The target is a bacterial phosphoribosylglycinamide formyltransferase: MVNLAVFASGNGSNFEALVDGAKAYQVKCLIVDQKDAYAIDRARKLNIPFYFIDRDQFQSRKDYESAILEILCHHQIEWIALAGYMRMIGQTLMKAYPNKIINIHPSLLPAFPGKHAIQDAYQSQVKKTGVTIFIIDEGIDTGKIISQRSIEIKENIKIEDLEKEIHQIEHELFSQTLNDLIGGKK

The starting binder is a nanobody, numbered sequentially along its chain: QVQLQESGGGLVQAGGSLRLSCAASGRIDSSFVMGWFRQAPGTEREFVAAIVWGSGSAYYADSVKGRFTISIDKAKNTVYLQMNSLKPEDTAVYYCAAVDLDLPDAAQPYWGQGTQVTVSS

Here is the predicted structure of the unmutated complex.
Amino acid sequence: MVNLAVFASGNGSNFEALVDGAKAYQVKCLIVDQKDAYAIDRARKLNIPFYFIDRDQFQSRKDYESAILEILCHHQIEWIALAGYMRMIGQTLMKAYPNKIINIHPSLLPAFPGKHAIQDAYQSQVKKTGVTIFIIDEGIDTGKIISQRSIEIKENIKIEDLEKEIHQIEHELFSQTLNDLIGGKK
Amino acid sequence: QVQLQESGGGLVQAGGSLRLSCAASGRIDSSFVMGWFRQAPGTEREFVAAIVWGSGSAYYADSVKGRFTISIDKAKNTVYLQMNSLKPEDTAVYYCAAVDLDLPDAAQPYWGQGTQVTVSS
Repeated sequence: MVNLAVFASGNGSNFEALVDGAKAYQVKCLIVDQKDAYAIDRARKLNIPFYFIDRDQFQSRKDYESAILEILCHHQIEWIALAGYMRMIGQTLMKAYPNKIINIHPSLLPAFPGKHAIQDAYQSQVKKTGVTIFIIDEGIDTGKIISQRSIEIKENIKIEDLEKEIHQIEHELFSQTLNDLIGGKK
Repeated sequence: QVQLQESGGGLVQAGGSLRLSCAASGRIDSSFVMGWFRQAPGTEREFVAAIVWGSGSAYYADSVKGRFTISIDKAKNTVYLQMNSLKPEDTAVYYCAAVDLDLPDAAQPYWGQGTQVTVSS
């Protein structure tokens, strides 16, 4: 059984979906960088240890990530899933977890990067958008795309309904991708 | 097949302006999103600006909003990046990119070879 840590900054719906869909891995802990993240409430209900690590108490990203690494070592973490984590991952974590840090983004990367991806796609009137799961690694630019799933943007769809459809895909695809990647070896 | 060729890079003093061009060879249609990424030594490639070929809708990284403008000339099959109020932090190799949203599952984006922009203080 492979130990997964989840990082989140906010609602944590993808964190909960990762717990619910776990087959090849188990979620051992939640790392949050926001004191009031709703993901904490989810972790309590799911009986999963969580740790609030306040970036503002550290002078450098290296020191901040070193504190996180101590927690990850304690839980013998092998993989990291970024599930709505809004901070950049620095070299301390990337060097400790090469090819083991997985992120999710609500677009067909490289189209519509950034924190407004769903809104940007909607306002651009493209006919398709989707969800991308990718490895964050020292590999530079495009991140290794592990999986994508596209969705057509129906005429006259309300943005709220598009958001719901995309979030549903995220909840399904993230755990499916991790189960396949972790459990589906050669 | 699409090939991308950037031009217009160079050396400019802080506060100055440059206009980058990205000429595309091959078929570009309404499903394409084209844009610019940049990379300074020792950093990850970062998004700058993009435009939807069909609608002309543009979107920008927060760090360049209000200073950079992306546009297209469909007759010349070319995307432009007008860079104003340049700062030393804008120093990077700028890459043109294109992706066809109609292609299934992470079809490889097309990348240019890059053009150097250097902003001196």

All structures and outcomes here come from computational prediction, and real binding may differ.

Q: The nanobody's Tyr59, in CDR2, packs on target Phe112 and hydrogen-bonds to its backbone. What does swapping Tyr59 to Leu do?

A: The variant scores level with the start, which remains the working design. Leucine trades those contacts for packing on target Asp120, so the hydrogen bond seems dispensable.

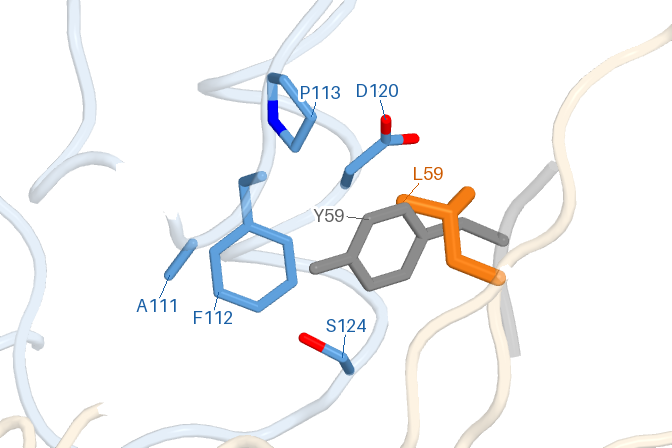
Tyr59 to Leu near target Phe112 and Asp120, with the old side chain gray, the new one orange and target residues blue. Here and below, any dashes link polar atoms that lie close in one sampled model; some don't hold up in repeat predictions, and the text doesn't count them.

Q: Val33, in CDR1, only grazes target Ala111. What about Val33 to Trp?

A: Predicted binding is much stronger, and this becomes the working design. Tryptophan packs along the target's Pro110, Ala111, Phe112 and Pro113, although the binder's Tyr59 loses its hydrogen bond. The broad ring probably covers a nonpolar loop that valine could scarcely reach.

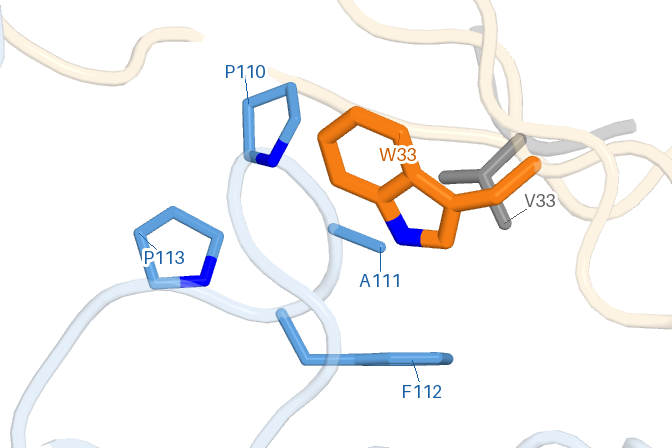
Val33 to Trp beside target Pro110 through Pro113.

Q: Ser57 in CDR2 rests on target Ser124, and Asp102 in CDR3 brushes target Lys128. What follows from Ser57 to Ala with Asp102 to Tyr?

A: The pair scores far below the working design, with no reliable binding pose. Losing a negative charge near the lysine may matter, but the swaps are not separated.

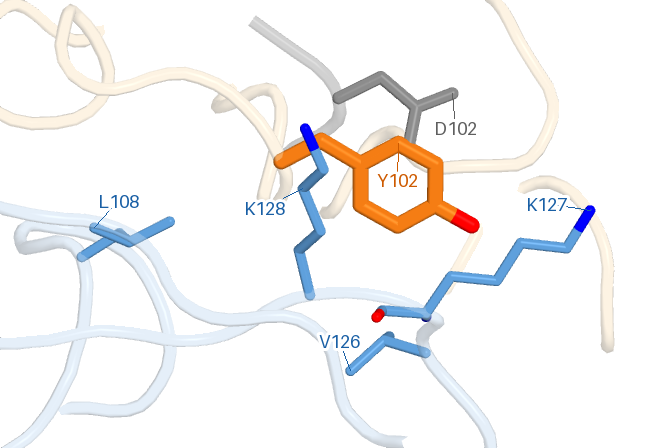
Asp102 to Tyr, overlaid on the earlier pose, near target Val126 and Lys128.

Q: Tyr59 now packs on target Phe112 and Asp120. How does Tyr59 to Ser fare?

A: Predicted binding is essentially unchanged, and tyrosine stays. Serine makes no lasting target contact, and the binder's Phe37 loses touch with target Pro113. Position 59 apparently contributes little here.

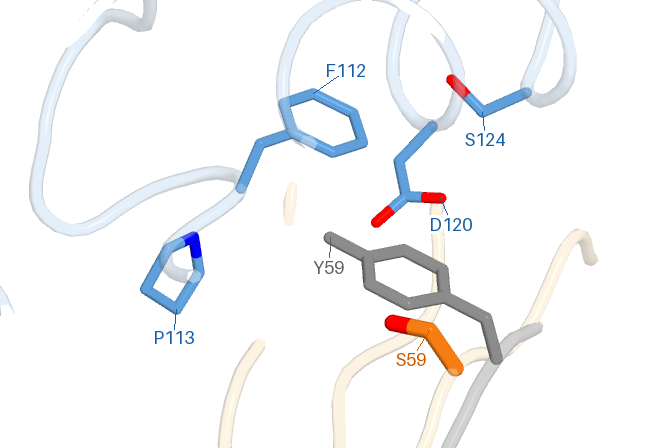
Tyr59 to Ser near target Phe112 and Asp120.

Q: Trp33 covers target Pro110 through Pro113, Ser57 meets target Ser124, and CDR3's Pro109 sits on target Pro110. What happens with Trp33 to Leu, Ser57 to Gln and Pro109 to Ala?

A: Together they are predicted to destabilize the complex severely, leaving its arrangement uncertain. Loss of the large ring is a plausible cause, though the other swaps may contribute.

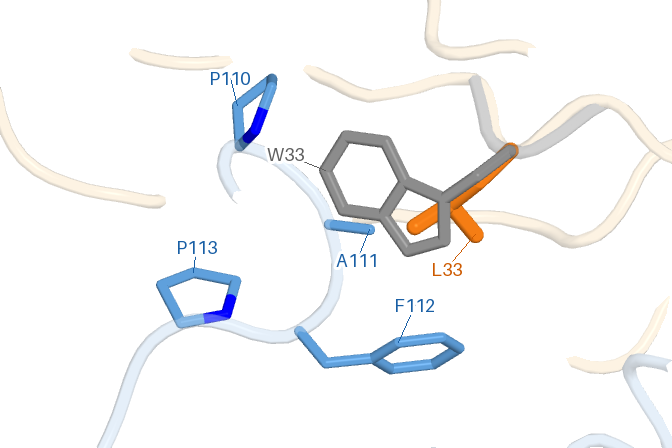
Trp33 to Leu beside target Pro110 through Pro113.

Q: In CDR3, Val99 packs on target Pro110 and Ala111, and Leu101 on target Leu108 and Val126. What about Val99 to Asn with Leu101 to Val?

A: This variant scores far lower and cannot be placed with confidence. One swap adds polarity and the other shortens a side chain, so either could spoil the nonpolar packing.

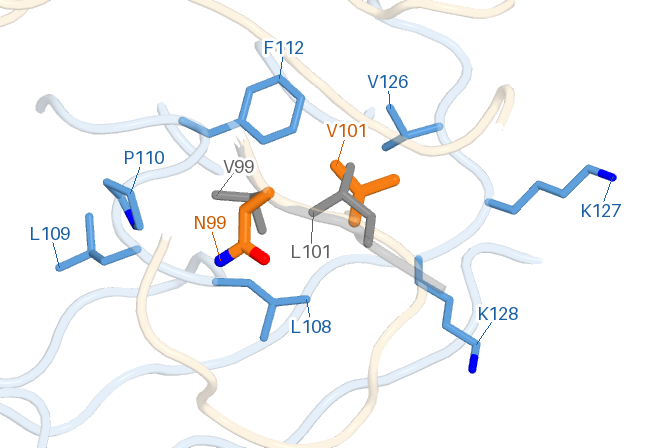
Val99 to Asn and Leu101 to Val, overlaid on the earlier pose, near target Leu108, Pro110 and Val126.

Q: CDR2's Val52 touches target Val126, Ser55 hydrogen-bonds to the backbone of target Ser124, and Val99 meets target Pro110 and Ala111. What do Val52 to Ile, Ser55 to Asp and Val99 to Pro do?

A: Predicted binding is far weaker, and no dependable pose emerges. Aspartate may be unable to replace serine's hydrogen bond, or proline may distort CDR3.

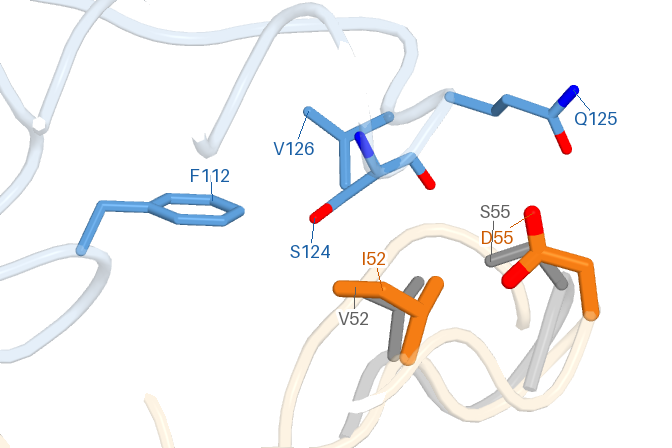
Val52 to Ile and Ser55 to Asp, overlaid on the earlier pose, near target Ser124 and Val126.

Q: Trp33 lies along target Pro110 through Pro113. What is the effect of Trp33 to Phe alone?

A: The swap is predicted to destabilize the complex greatly, and the pose becomes unreliable. Aromatic character alone seems insufficient, with tryptophan's size or shape probably mattering.

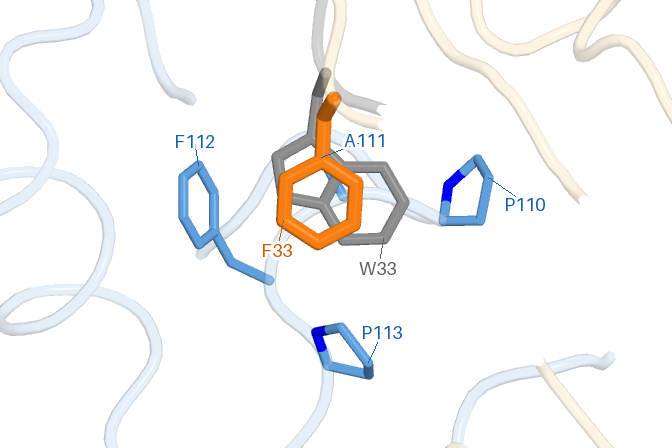
Trp33 to Phe beside target Pro110 through Pro113.

Q: Trp33 and Pro109 both pack on target Pro110. How does Trp33 to Val with Pro109 to Gly compare?

A: It scores below the working design. Valine only skims target Ala111, Phe112 and Val126, and glycine hardly reaches Pro110. The binder's Tyr59 regains its hydrogen bond and Gln108 meets target Ile145, but these apparently cannot offset the lost packing.

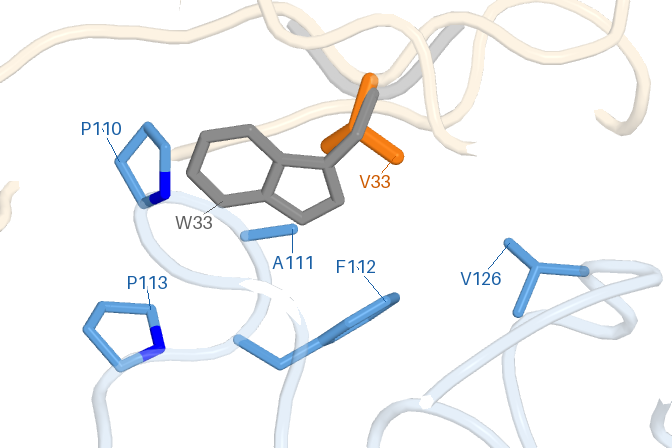
Trp33 to Val near target Ala111, Phe112 and Val126.

Q: Asp29 in CDR1 and Leu103 in CDR3 make no stable target contact, while Trp33 spans the target's Pro110 loop. What about Asp29 to Ser, Trp33 to Val and Leu103 to Ser?

A: Predicted binding is weaker. Neither serine engages the target, valine reaches only Ala111 and Phe112, and the binder's Trp111 leaves target Pro110. The binder's Tyr59 and Ala107 gain hydrogen bonds to target Phe112 and Gln148, respectively, yet reduced loop coverage probably outweighs them.

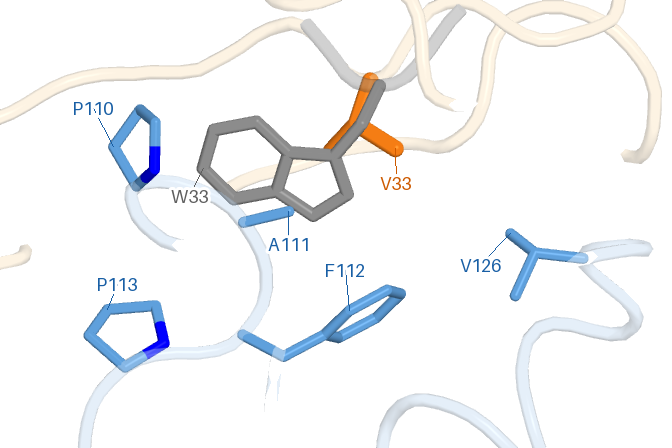
Trp33 to Val beside target Pro110 through Pro113.

Q: Tyr59 contacts target Phe112 and Asp120, and CDR3's Ala106 lightly touches target Gln148. What comes of Tyr59 to Leu with Ala106 to Pro?

A: The pair is predicted to stabilize the complex and joins the working design. Both positions keep their contacts, and the binder's Ala107 gains a backbone hydrogen bond to target Gln148. Proline may steady CDR3, though it is never tested alone.

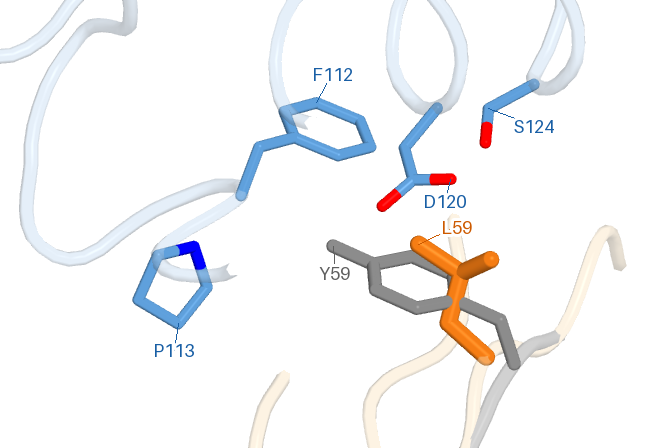
Tyr59 to Leu near target Phe112 and Asp120.

Q: Ser55 hydrogen-bonds to the backbone of target Ser124, and Leu101 lies against target Leu108 and Val126. What about Ser55 to Leu with Leu101 to Glu?

A: The variant scores far below the working design and lacks a trustworthy pose. Leucine's side chain cannot hydrogen-bond, and glutamate brings charge to a nonpolar patch, so both are suspects.

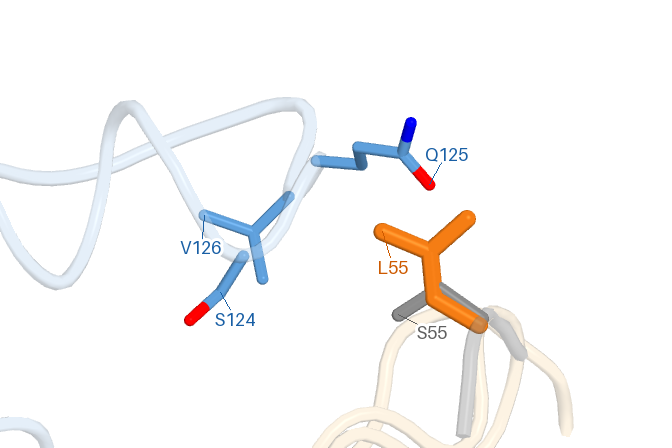
Ser55 to Leu, overlaid on the earlier pose, near target Ser124 through Val126.

Q: Ser57 touches target Ser124 and Pro109 touches target Pro110. CDR3's Asp105 packs along target Gln148, Arg149 and Ser150, hydrogen-bonding to that serine's side chain and backbone. What do Ser57 to Ala, Asp105 to Asn and Pro109 to Ala do?

A: Predicted binding is stronger, and all three carry forward. The alanines preserve the packing, while framework Glu44 leaves target Met88. Asparagine packs on target Gln148 and Arg149 and hydrogen-bonds to the backbones of Gln148 and Ser150. Its amide can both donate and accept hydrogen bonds, which may suit this strand, but its share of the gain is unknown.

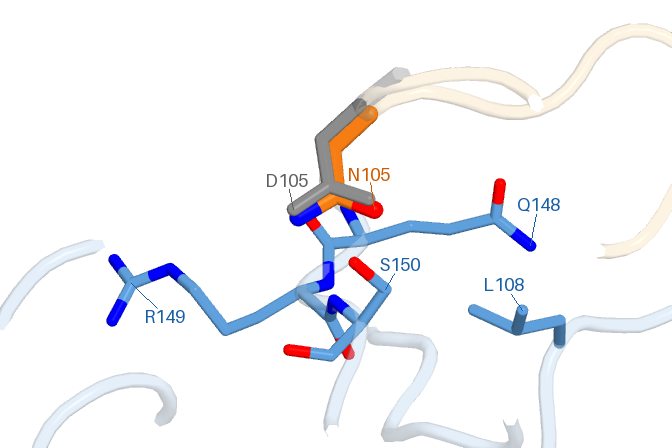
Asp105 to Asn beside target Gln148 through Ser150.

Q: Trp33 covers the target's Pro110 loop, Ser55 bonds to target Ser124, and Leu59 touches target Phe112 and Asp120. How do Trp33 to Val, Ser55 to Asn and Leu59 to Tyr fare?

A: They score far lower. Asparagine keeps the hydrogen bond and tyrosine forms one to target Phe112, but valine has no persistent contact, and the binder's Asn105 slips off target Arg149. The uncovered loop is again the likeliest cause.

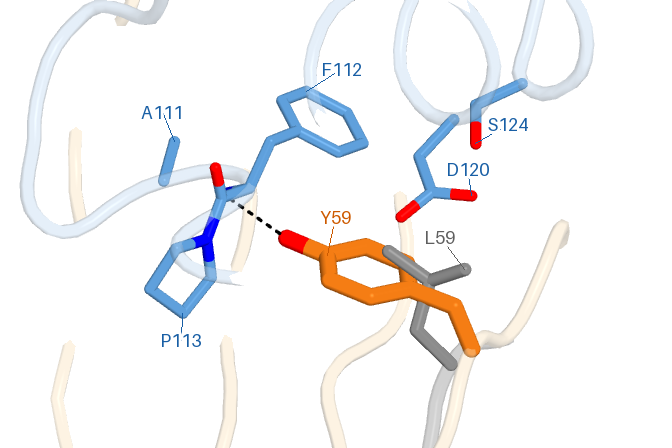
Leu59 to Tyr near target Phe112 and Asp120.

Q: Asn105 binds along target Gln148 through Ser150, and Ala109 rests on target Pro110. What about Asn105 to Ser with Ala109 to Trp?

A: These swaps are predicted to destabilize the complex sharply, with no convincing pose. Serine may be too short to bridge the strand, or tryptophan too bulky to fit.

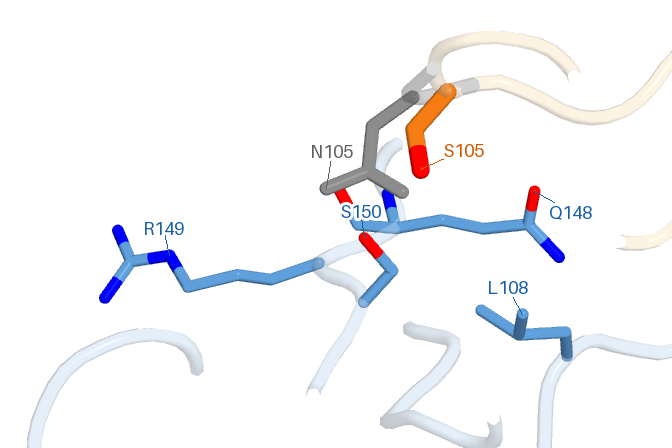
Asn105 to Ser beside target Gln148 through Ser150.

Q: Val52 packs on target Val126, and Leu59 on target Phe112 and Asp120. What follows from Val52 to Ile with Leu59 to Tyr?

A: Predicted binding weakens. Isoleucine additionally reaches target Ser124, while tyrosine gives up Asp120 and hydrogen-bonds to the backbone of Phe112. These contacts do not clearly explain the decline.

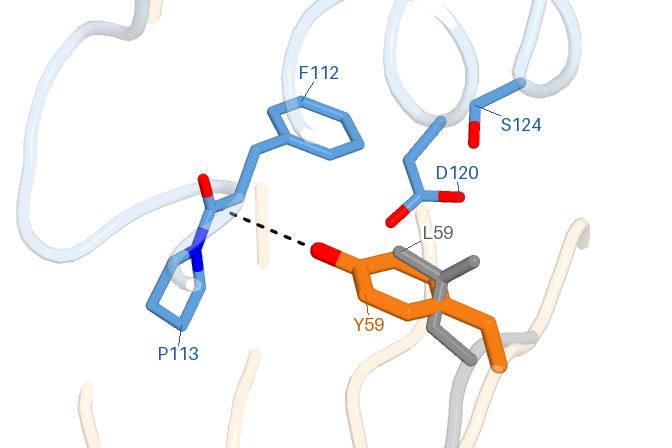
Leu59 to Tyr near target Phe112, Asp120 and Ser124.

Q: Ala109 sits against target Pro110. What does Ala109 to Leu do alone?

A: It scores far below the working design, although leucine still packs on that proline. The contacts reveal no cause, but since the binder tolerates proline and alanine here, space may be limited.

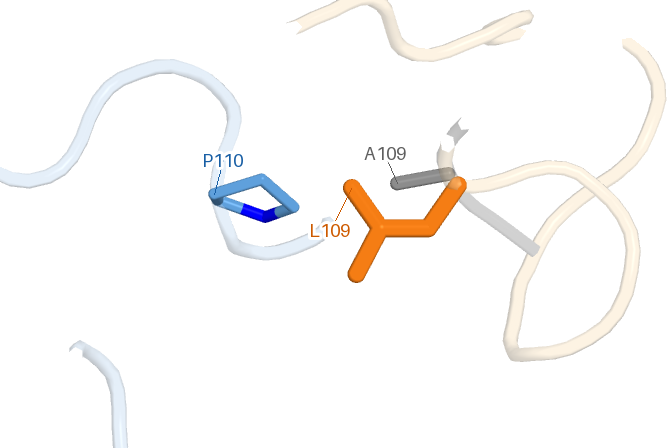
Ala109 to Leu beside target Pro110.

Q: Leu59 touches target Phe112 and Asp120. What about Leu59 to Phe?

A: Predicted binding holds steady, so leucine stays. Phenylalanine keeps those contacts and, like the binder's Val52, now reaches target Ser124, with no evident benefit.

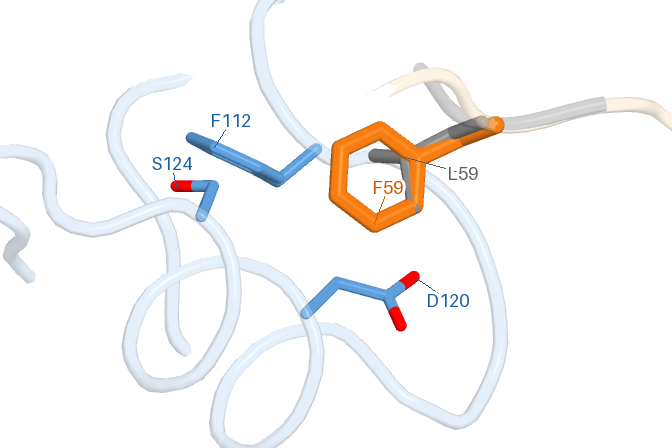
Leu59 to Phe near target Phe112, Asp120 and Ser124.

The best design scores far above the start, has a confidently predicted interface, and carries Trp33, Ala57, Leu59, Asn105, Pro106 and Ala109: QVQLQESGGGLVQAGGSLRLSCAASGRIDSSFWMGWFRQAPGTEREFVAAIVWGSGAALYADSVKGRFTISIDKAKNTVYLQMNSLKPEDTAVYYCAAVDLDLPNPAQAYWGQGTQVTVSS

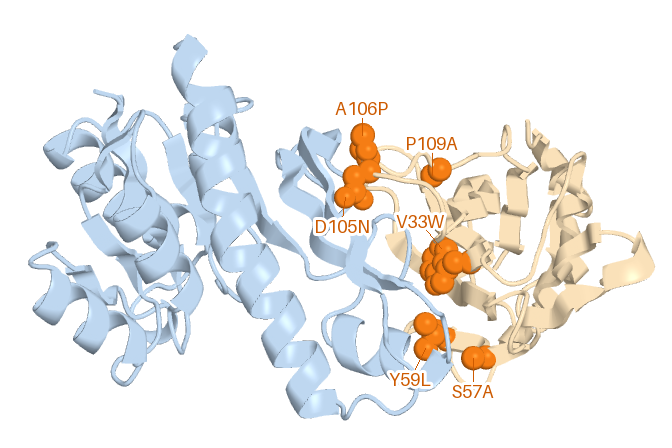
The final complex, with the target pale blue, the binder pale orange and side chains that differ from the start as orange spheres.

The predictions chiefly favor nonpolar coverage of the target's loop from Pro110 to Pro113. Binder Trp33 is central, supported by Phe37, Phe47, Val99, Trp111 and a compact residue at 109. Binder Val52 and Leu101 add hydrophobic packing around target Val126 and Leu108.

The favored polar contacts are to the target's backbone: binder Ser55 to Ser124, Asn105 to Gln148 and Ser150, and Ala107, next to Pro106, to Gln148. Small residues suit binder position 57, while 59 is comparatively tolerant.

The predictions argue most clearly against shrinking Trp33, even to phenylalanine, or placing a bulky residue at 109. Polar or charged residues at 99 and 101 also look unfavorable, though that evidence comes only from combined swaps.